The target was an acyl-CoA thioesterase from Micrococcales.

Target sequence: MTTPGTATEVASESPSPAARPLGEHHAVLAGDHASEWMGIGVEAVTDGHATITMTLRPEMLNGFGIAHGGMIFAFADSAFAMACNPPEGSDETMTVASGVDINFLKPGIPGRLLTAVANRRQQSGRSGIYDIQVLQSLPGGGTEVIAEFRGRSRTVAAR

Starting minibinder sequence: QEYTEEEQIRANFESAAAFYRRLYLEDPDATEEEIRRKIRRYAKYFGFDRELLEELYRRVLGQ

The predicted pose of the binder on its target:
């Protein structure tokens, strides 16, 4: 018997919120390989709200060396999906996007932490309106808004 | 939150320095030429002057 499987392997992975499977943070993320690939961290989720994080990687940059707009969009869309579906899931309904738009306000800088904050603004019957802000960390502390995303949702019967 | 122009330039410089240094050291396929090209494009996008661009090269490449 040896000791190699005790402290060395376990100690290399310090516990953190990002260490849990994404589906344990929100049911909509179970099997969401796109969100896993983006390396999304979940900071907070409730019905109608999600706060998530992402760190830009080299493969997420455009030819100018700033965040690809499509990556910013996908990141915000993941926050949108979490905000419009209950974190614990539903056997009766599911809520999907029916339309979205995004405005890019500032460049995403490689090496900065991105945060998407999604909030329900209105719900009328099966239709919802959500705002998602994408924030970027500043090296000295604080954040700046780099994109505004508006999502329109529709709730439909599951199955 | 409220960065001056000089603070913005410094922040963009430091972010790029850390990011491209890590890329250069960790990606076995990264070449000096490729990294220099990425840095030049980034510097042009943000309007770094020549001296700042050369400092970024030194920070990233260890030269």
């Amino acid at each position: 018997m040896t000791t190699p499987g005790t402290a060395t392997e376990v100690a290399s992975e310090s516990p953190s919120p990002a260490a849990r499977p994404l589906g344990e943070h929100h049911a909509v993320l179970a099997g969401d390989h796109a969100s896993e690939w983006m390396g999304i961290g979940v900071e907070a989720v409730t019905d109608g709200h999600a706060t998530i994080t992402m760190t830009l990687r080299p493969e997420m940059l455009n030819g100018f060396g700033i965040a690809h707009g499509g990556m910013i969009f996908a990141f915000a869309d993941s926050a949108f999906a979490m905000a419009c579906n209950p974190p614990e899931g539903s056997d009766e309904t599911m809520t999907v996007a029916s339309g979205v738009d995004i405005n890019f306000l500032k460049p995403g800088i490689p090496g900065r932490l991105l945060t998407a904050v999604a909030n329900r603004r209105q719900q009328s019957g099966r239709s919802g309106i959500y705002d998602i802000q994408v924030l970027q960390s500043l090296p000295g502390g604080g954040t700046e808004v780099i994109a505004e995303f508006r999502g329109r949702s529709r709730t439909v019967a599951a199955r | 939150q409220e960065y001056t122009e000089e603070e913005q330039i410094r922040a963009n410089f430091e972010s790029a320095a850390a990011f491209y240094r890590r890329l250069y050291l960790e990606d076995p396929d990264a070449t000096e030429e490729e990294i220099r090209r990425k840095i030049r494009r980034y510097a042009k996008y943000f309007g770094f002057d020549r001296e700042l661009l050369e400092e970024l090269y030194r920070r990233v490449l260890g030269q």

Nothing here was measured: every structure and every outcome was a computed prediction.

The first mutant changed binder Tyr3 to Lys, Ser15 to Val and Tyr42 to Met. On the target, Tyr3 had touched Leu138, Pro139 and the Gly140 backbone, Ser15 had hydrogen-bonded to Arg112, and Tyr42 had rested on Pro110. With these mutations, the binder was predicted to bind far less avidly. No reliable complex emerged. Valine cannot make serine's hydrogen bond, but any of the three changes could have been responsible.

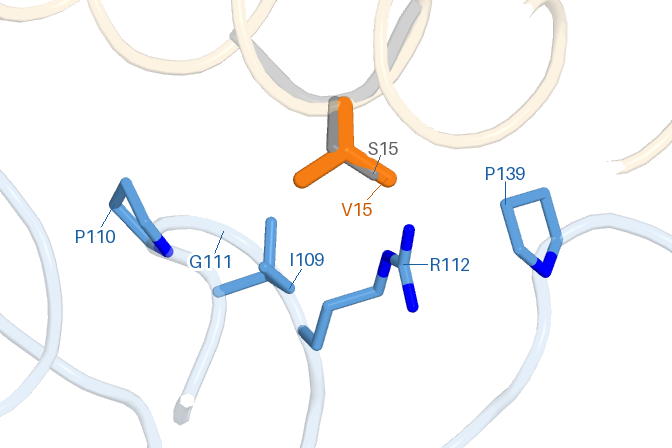
Ser15 to Val, overlaid on the earlier pose near target Pro110 and Arg112, with the old side chain gray, the new one orange and target residues blue. Each close-up shows one of several predicted models, with close polar atoms joined by dashes; some don't hold up in repeat predictions, and the text doesn't count them.

Again from the starting design, Gln1 went to Asp, Tyr3 to Phe and Tyr42 to Phe. Gln1 had grazed target Leu138 and Gly141, while the tyrosines had made the contacts above. The set likely disfavored complex formation strongly. The binder's placement became uncertain, and the added charge could not be separated from the missing hydroxyls as a cause.

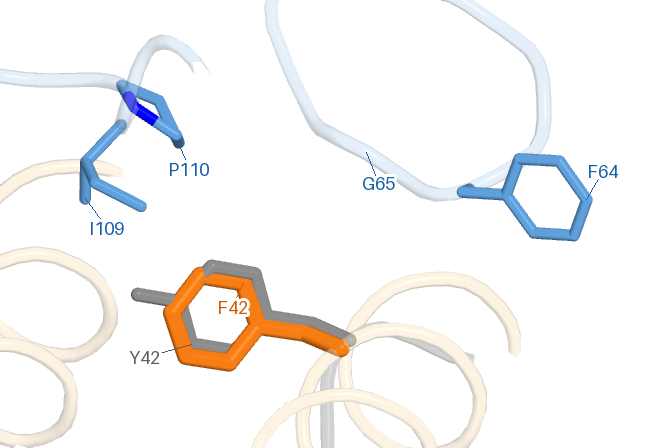
Tyr42 to Phe, overlaid on the earlier pose near target Phe64, Ile109 and Pro110.

Phe19 to Ile altered a first-helix residue that had nestled among target Pro58, Leu61, Pro110 and Gly111. Against the running best, still the starting design, this mutant lost heavily on predicted affinity. It found no dependable pose, perhaps because a shorter, branched side chain could not span both stretches of the target as the ring had.

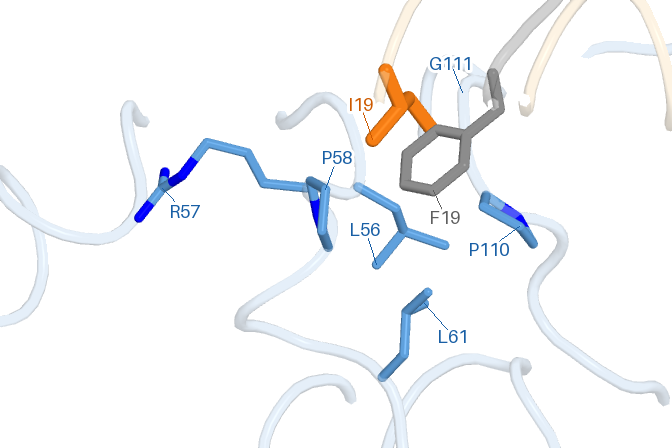
Phe19 to Ile among target Pro58, Leu61, Pro110 and Gly111.

Arg41 to Thr replaced a second-helix residue that had only brushed target Gly63 and Phe64. Set against the running best, the mutant was modelled as a weaker binder. Its contacts were uncertain, and the faint original ones did not explain the drop.

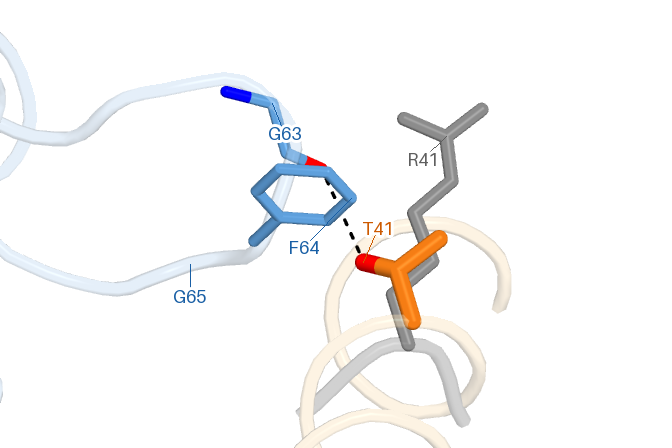
Arg41 to Thr beside target Gly63, Phe64 and Gly65.

Ala11 to Ser, Asn12 to Tyr and Tyr42 to Phe came together. Asn12 and the Ala11 backbone had hydrogen-bonded to target Arg112, and Ala11 and Tyr42 had touched target Pro139 and Pro110, respectively. The computed consequence for complex formation was a gain, and this became the running best. Ser11 added a hydrogen bond to Arg112, Tyr12 lay against target Ile109, and Phe42 stayed on Pro110, while binder Tyr3 and Tyr45 shed some contacts. The new bond and packing may have outweighed those losses, though no mutation could be credited alone.

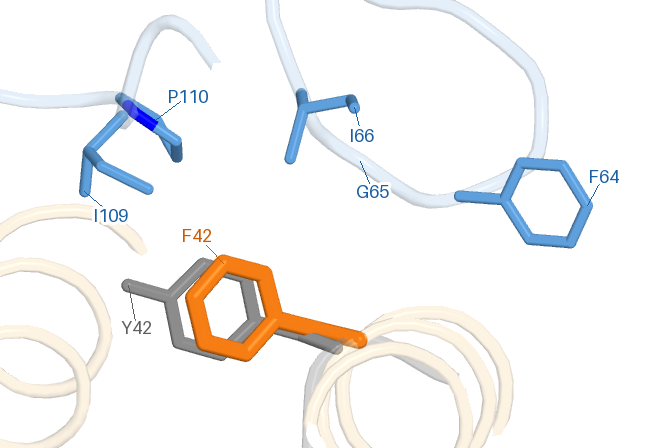
Tyr42 to Phe near target Gly65, Ile109 and Pro110.

Tyr45 to Thr removed a ring that had leaned on target Phe64 and Ile66. With it, the binder was expected to bind more avidly, and the mutation was carried forward. Thr45 hydrogen-bonded to the Phe64 backbone, and binder Phe42 reached target Ile109. A short hydroxyl side chain seemed to suit this loop's accessible backbone and may have let the helix settle closer.

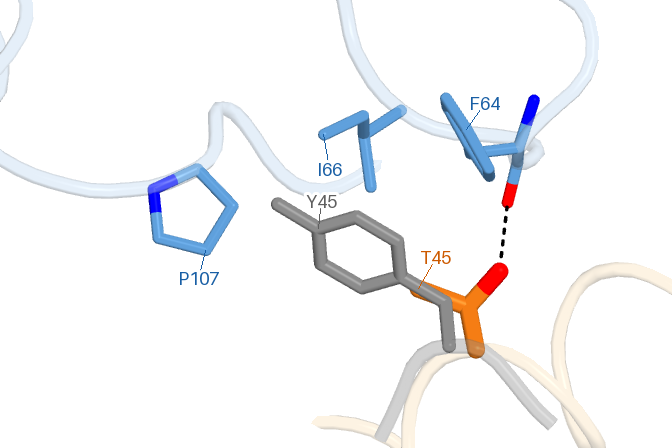
Tyr45 to Thr beside target Phe64, Ile66 and Pro107.

The next mutant paired Tyr3 to Glu with Ser11 to Tyr. Tyr3 by then only skimmed target Leu138 and Gly140, whereas Ser11 hydrogen-bonded to target Arg112. The pair likely hindered complex formation severely. No clear binding mode remained. A bulky ring at position 11 may have disrupted the arginine contact, although the glutamate could also have contributed.

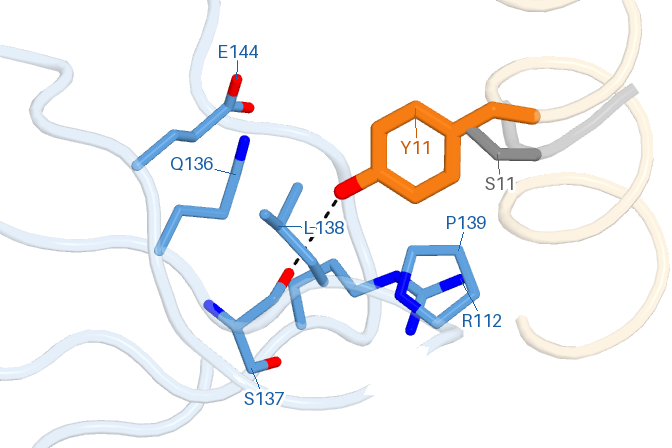
Ser11 to Tyr near target Arg112, Leu138 and Pro139.

Arg41 to Pro was tested alone, where the arginine had lightly touched target Gly63 and Phe64. The mutant roughly tied with the running best on predicted affinity and was not kept. Proline only grazed target Gly63, Phe64 and Gly65, and a new contact between binder Phe42 and Gly65 apparently added little.

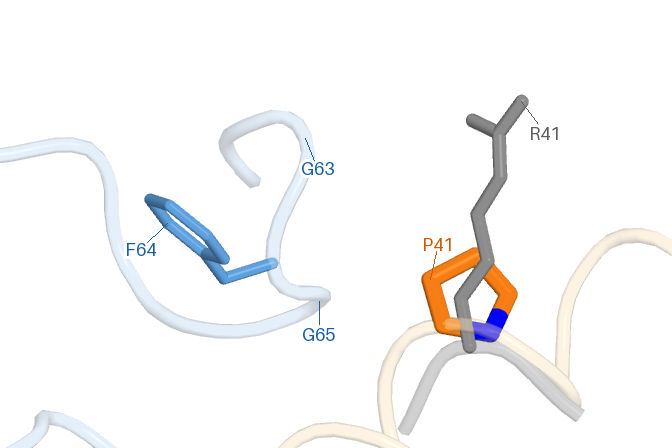
Arg41 to Pro beside target Gly63, Phe64 and Gly65.

Ser15 to Glu and Phe19 to Val changed a hydrogen-bond partner of target Arg112 and the ring lying across target Arg57, Pro58, Leu61, Pro110 and Gly111. This mutant was computed to be a much weaker binder than the running best. It could not be placed reliably. Loss of the ring was a plausible cause, as with isoleucine, and any attraction between glutamate and Arg112 evidently did not compensate.

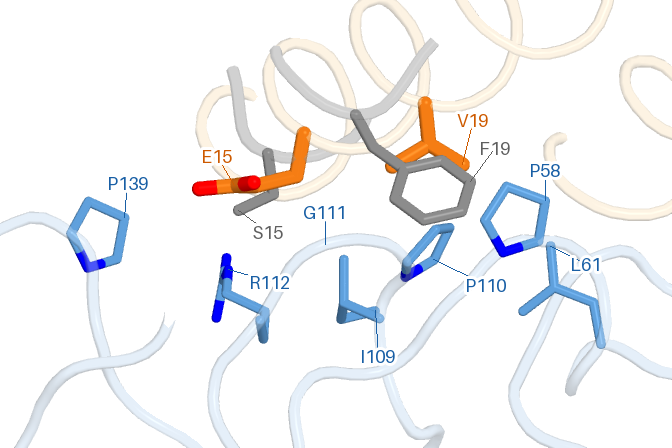
Phe19 to Val and Ser15 to Glu near target Pro58, Leu61, Pro110 and Arg112.

Tyr20 to Trp enlarged a side chain that had just reached target Leu61. It made no real difference to predicted complex formation, so Tyr20 stayed. Tryptophan did settle against target Pro58 and Leu61, which suggested that more contact at this edge was not enough by itself.

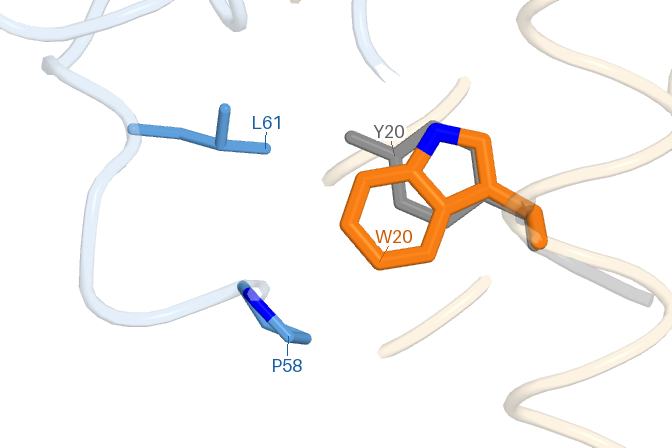
Tyr20 to Trp beside target Pro58 and Leu61.

Leu23 to Val was then combined with Arg41 to Pro. Leu23 had rested on target Pro58, and Arg41 had skirted target Gly63 and Phe64. With both mutations, the binder was predicted to bind more avidly and became the running best. Val23 kept the Pro58 contact, Pro41 and Thr45 pressed on Phe64, and Phe19 and Phe42 reached target Leu56 and Gly65, respectively. Since proline alone had been neutral, the smaller valine probably allowed a closer fit, by itself or together with proline.

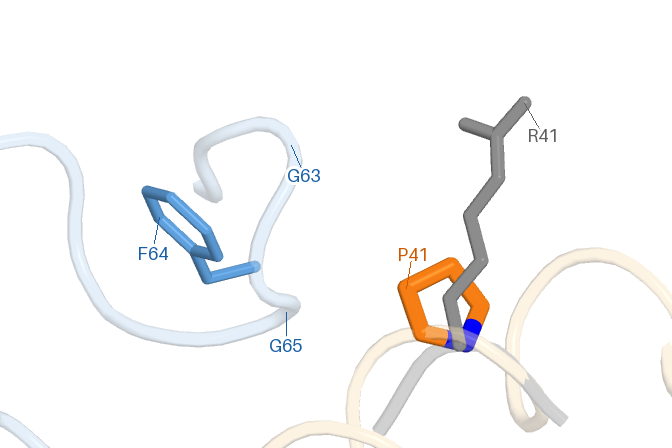
Arg41 to Pro near target Gly63, Phe64 and Gly65, with the old binder overlaid on the new pose.

Arg22 to Glu, Pro41 to Arg and Gly62 to Glu followed. Of the old residues, only Pro41 had touched the target steadily, at Phe64. Together the mutations likely disfavored complex formation by a wide margin. The pose was left unresolved. Removing the proline's packing or adding negative charge might have been to blame.

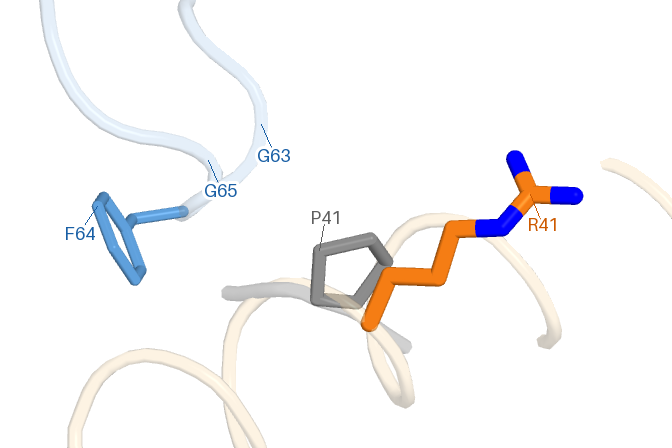
Pro41 to Arg, overlaid on the earlier pose near target Gly63, Phe64 and Gly65.

Tyr12 to Phe took the hydroxyl off a ring that had lain against target Ile109 and Arg112. Against the running best, the mutant lost badly on computed affinity. No trustworthy pose was found. The hydroxyl may have suited the polar surroundings of the arginine, but the packing contacts did not explain so large an effect.

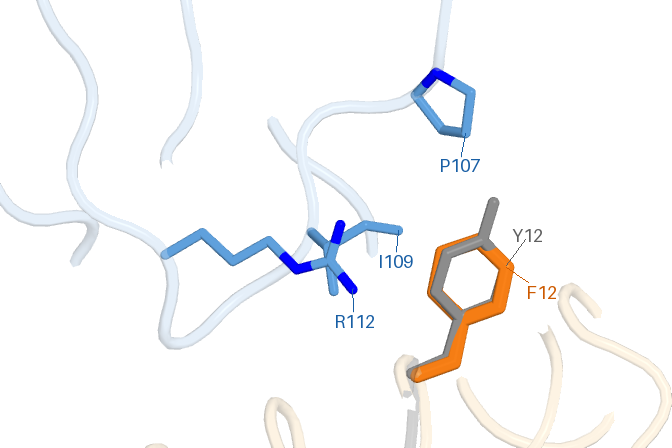
Tyr12 to Phe, overlaid on the earlier pose near target Pro107, Ile109 and Arg112.

Another mutant carried Ala16 to Leu, Arg22 to Phe and Pro41 to Ala. Ala16 had brushed target Pro110, Arg22 had lacked a steady partner, and Pro41 had sat on target Phe64. It was predicted to be a far weaker binder than the running best. Its position on the target was unclear. Leucine may have crowded Pro110, though either accompanying change could have mattered as much.

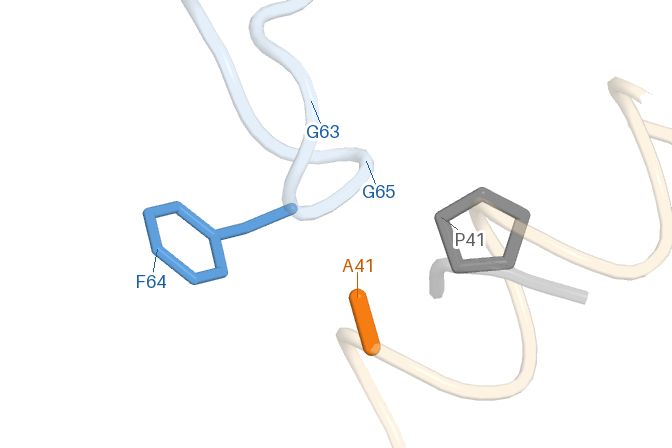
Pro41 to Ala beside target Gly63, Phe64 and Gly65.

Arg22 to Tyr, on its own, replaced a residue with no lasting target contact. The modelled result for complex formation was a large loss. Tyrosine made no steady contact either, but the binder shifted, and Phe19 and Thr45 lost their packing against target Leu56 and Phe64, respectively. The effect seemed indirect, possibly through the loss of positive charge.

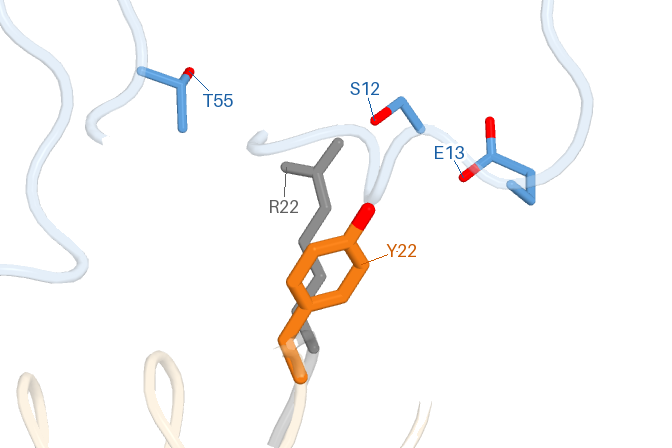
Arg22 to Tyr with target Ser12, Glu13 and Thr55.

Phe46 to Tyr added a hydroxyl to a ring seated among target Ile66, Pro107 and Ile109. With this mutation, the binder was expected to bind much less avidly than the running best. No convincing complex formed, probably because this nonpolar patch offered the hydroxyl neither room nor a partner.

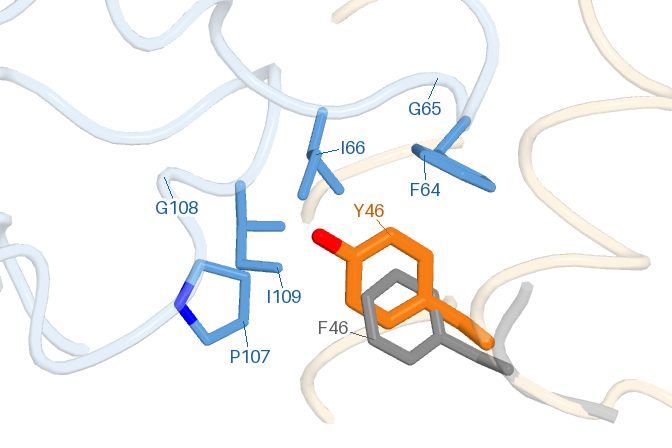
Phe46 to Tyr, overlaid on the earlier pose among target Ile66, Pro107 and Ile109.

Phe13 to Ala, Arg22 to Lys and Asp27 to Asn all changed residues without steady target contacts. The combination likely favored complex formation, and it became the running best. The new residues also stayed off the target, but binder Ser15 gained packing against target Arg112, and Ala16 formed a backbone-to-backbone hydrogen bond with target Pro110. The first helix may have seated better, for reasons the contacts did not reveal. Unlike the other replacements at position 22, lysine preserved the positive charge.

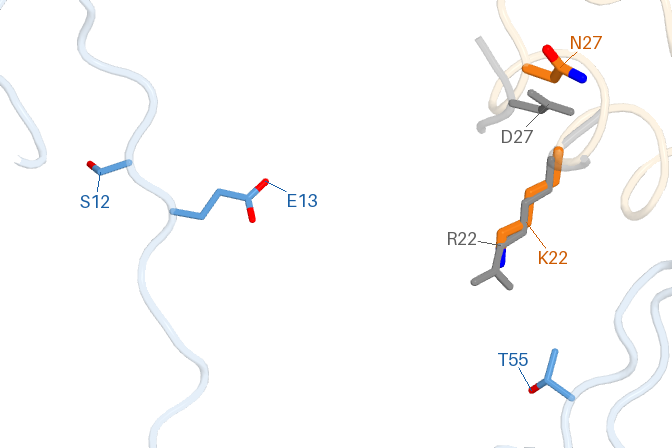
Arg22 to Lys and Asp27 to Asn with target Ser12, Glu13 and Thr55.

Ser15 to Thr, Thr45 to Tyr and Glu51 to Asp were tried together. Ser15 and Thr45 had packed and hydrogen-bonded with target Arg112 and Phe64, respectively, while Glu51 had no regular partner. The mutant fell far behind the running best on predicted affinity. Thr15 still held Arg112 and added target Ile109 and Gly111, Tyr45 covered target Phe64, Ile66 and Pro107, and Phe42 gained a backbone hydrogen bond to Phe64. However, the hydrogen bonds from positions 16 and 45 disappeared, as did the contact of Phe19 with target Leu56. Those losses may have outweighed the added packing, consistent with the earlier preference for Thr45.

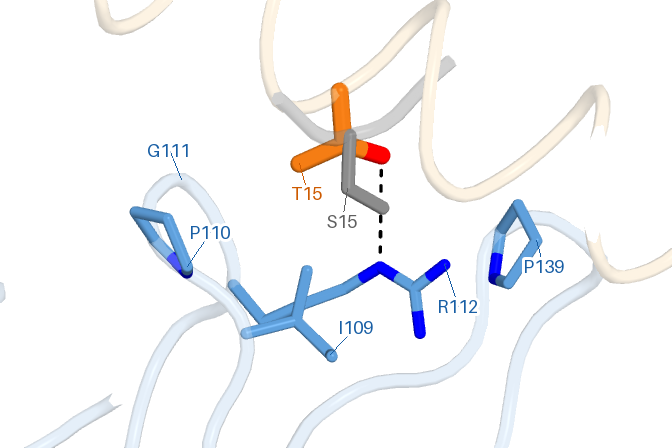
Ser15 to Thr near target Ile109, Gly111 and Arg112.

The best design overall carried Ala11 to Ser, Asn12 to Tyr, Phe13 to Ala, Arg22 to Lys, Leu23 to Val, Asp27 to Asn, Arg41 to Pro, Tyr42 to Phe and Tyr45 to Thr. It was predicted to bind far better than the starting design, and its interface was modelled with confidence.

Final sequence: QEYTEEEQIRSYAESAAAFYRKVYLENPDATEEEIRRKIRPFAKTFGFDRELLEELYRRVLGQ

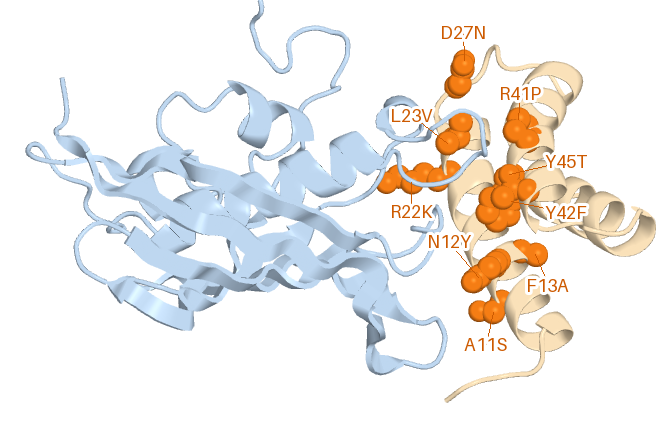
The whole final complex, with the target pale blue, the binder pale orange and side chains that differ from the start as orange spheres.

The predictions favored a binder that laid three phenylalanines on this mostly loop-built site. Phe19 bridged the target's Pro58 and Pro110 regions, Phe42 met target Gly65, Ile109 and Pro110, and Phe46 covered target Ile66, Pro107 and Ile109. Around them, the favored design used small hydroxyl side chains for hydrogen bonds, from Ser11 and Ser15 to target Arg112 and from Thr45 to the backbone of target Phe64. It also had a tyrosine at position 12 against target Ile109 and Arg112, and compact Ala16, Val23 and Pro41 where the helices approached the target, though the evidence for those three came from combined mutations.

The predictions argued against replacing the Phe19 ring with a smaller branched side chain, adding a hydroxyl to Phe46 or removing one from Tyr12. They also disfavored tyrosine at position 45, threonine at 41 and, less certainly, extra bulk at 11, 15 or 16 and loss of the positive charge at 22. Added contact alone did not reliably improve predicted binding.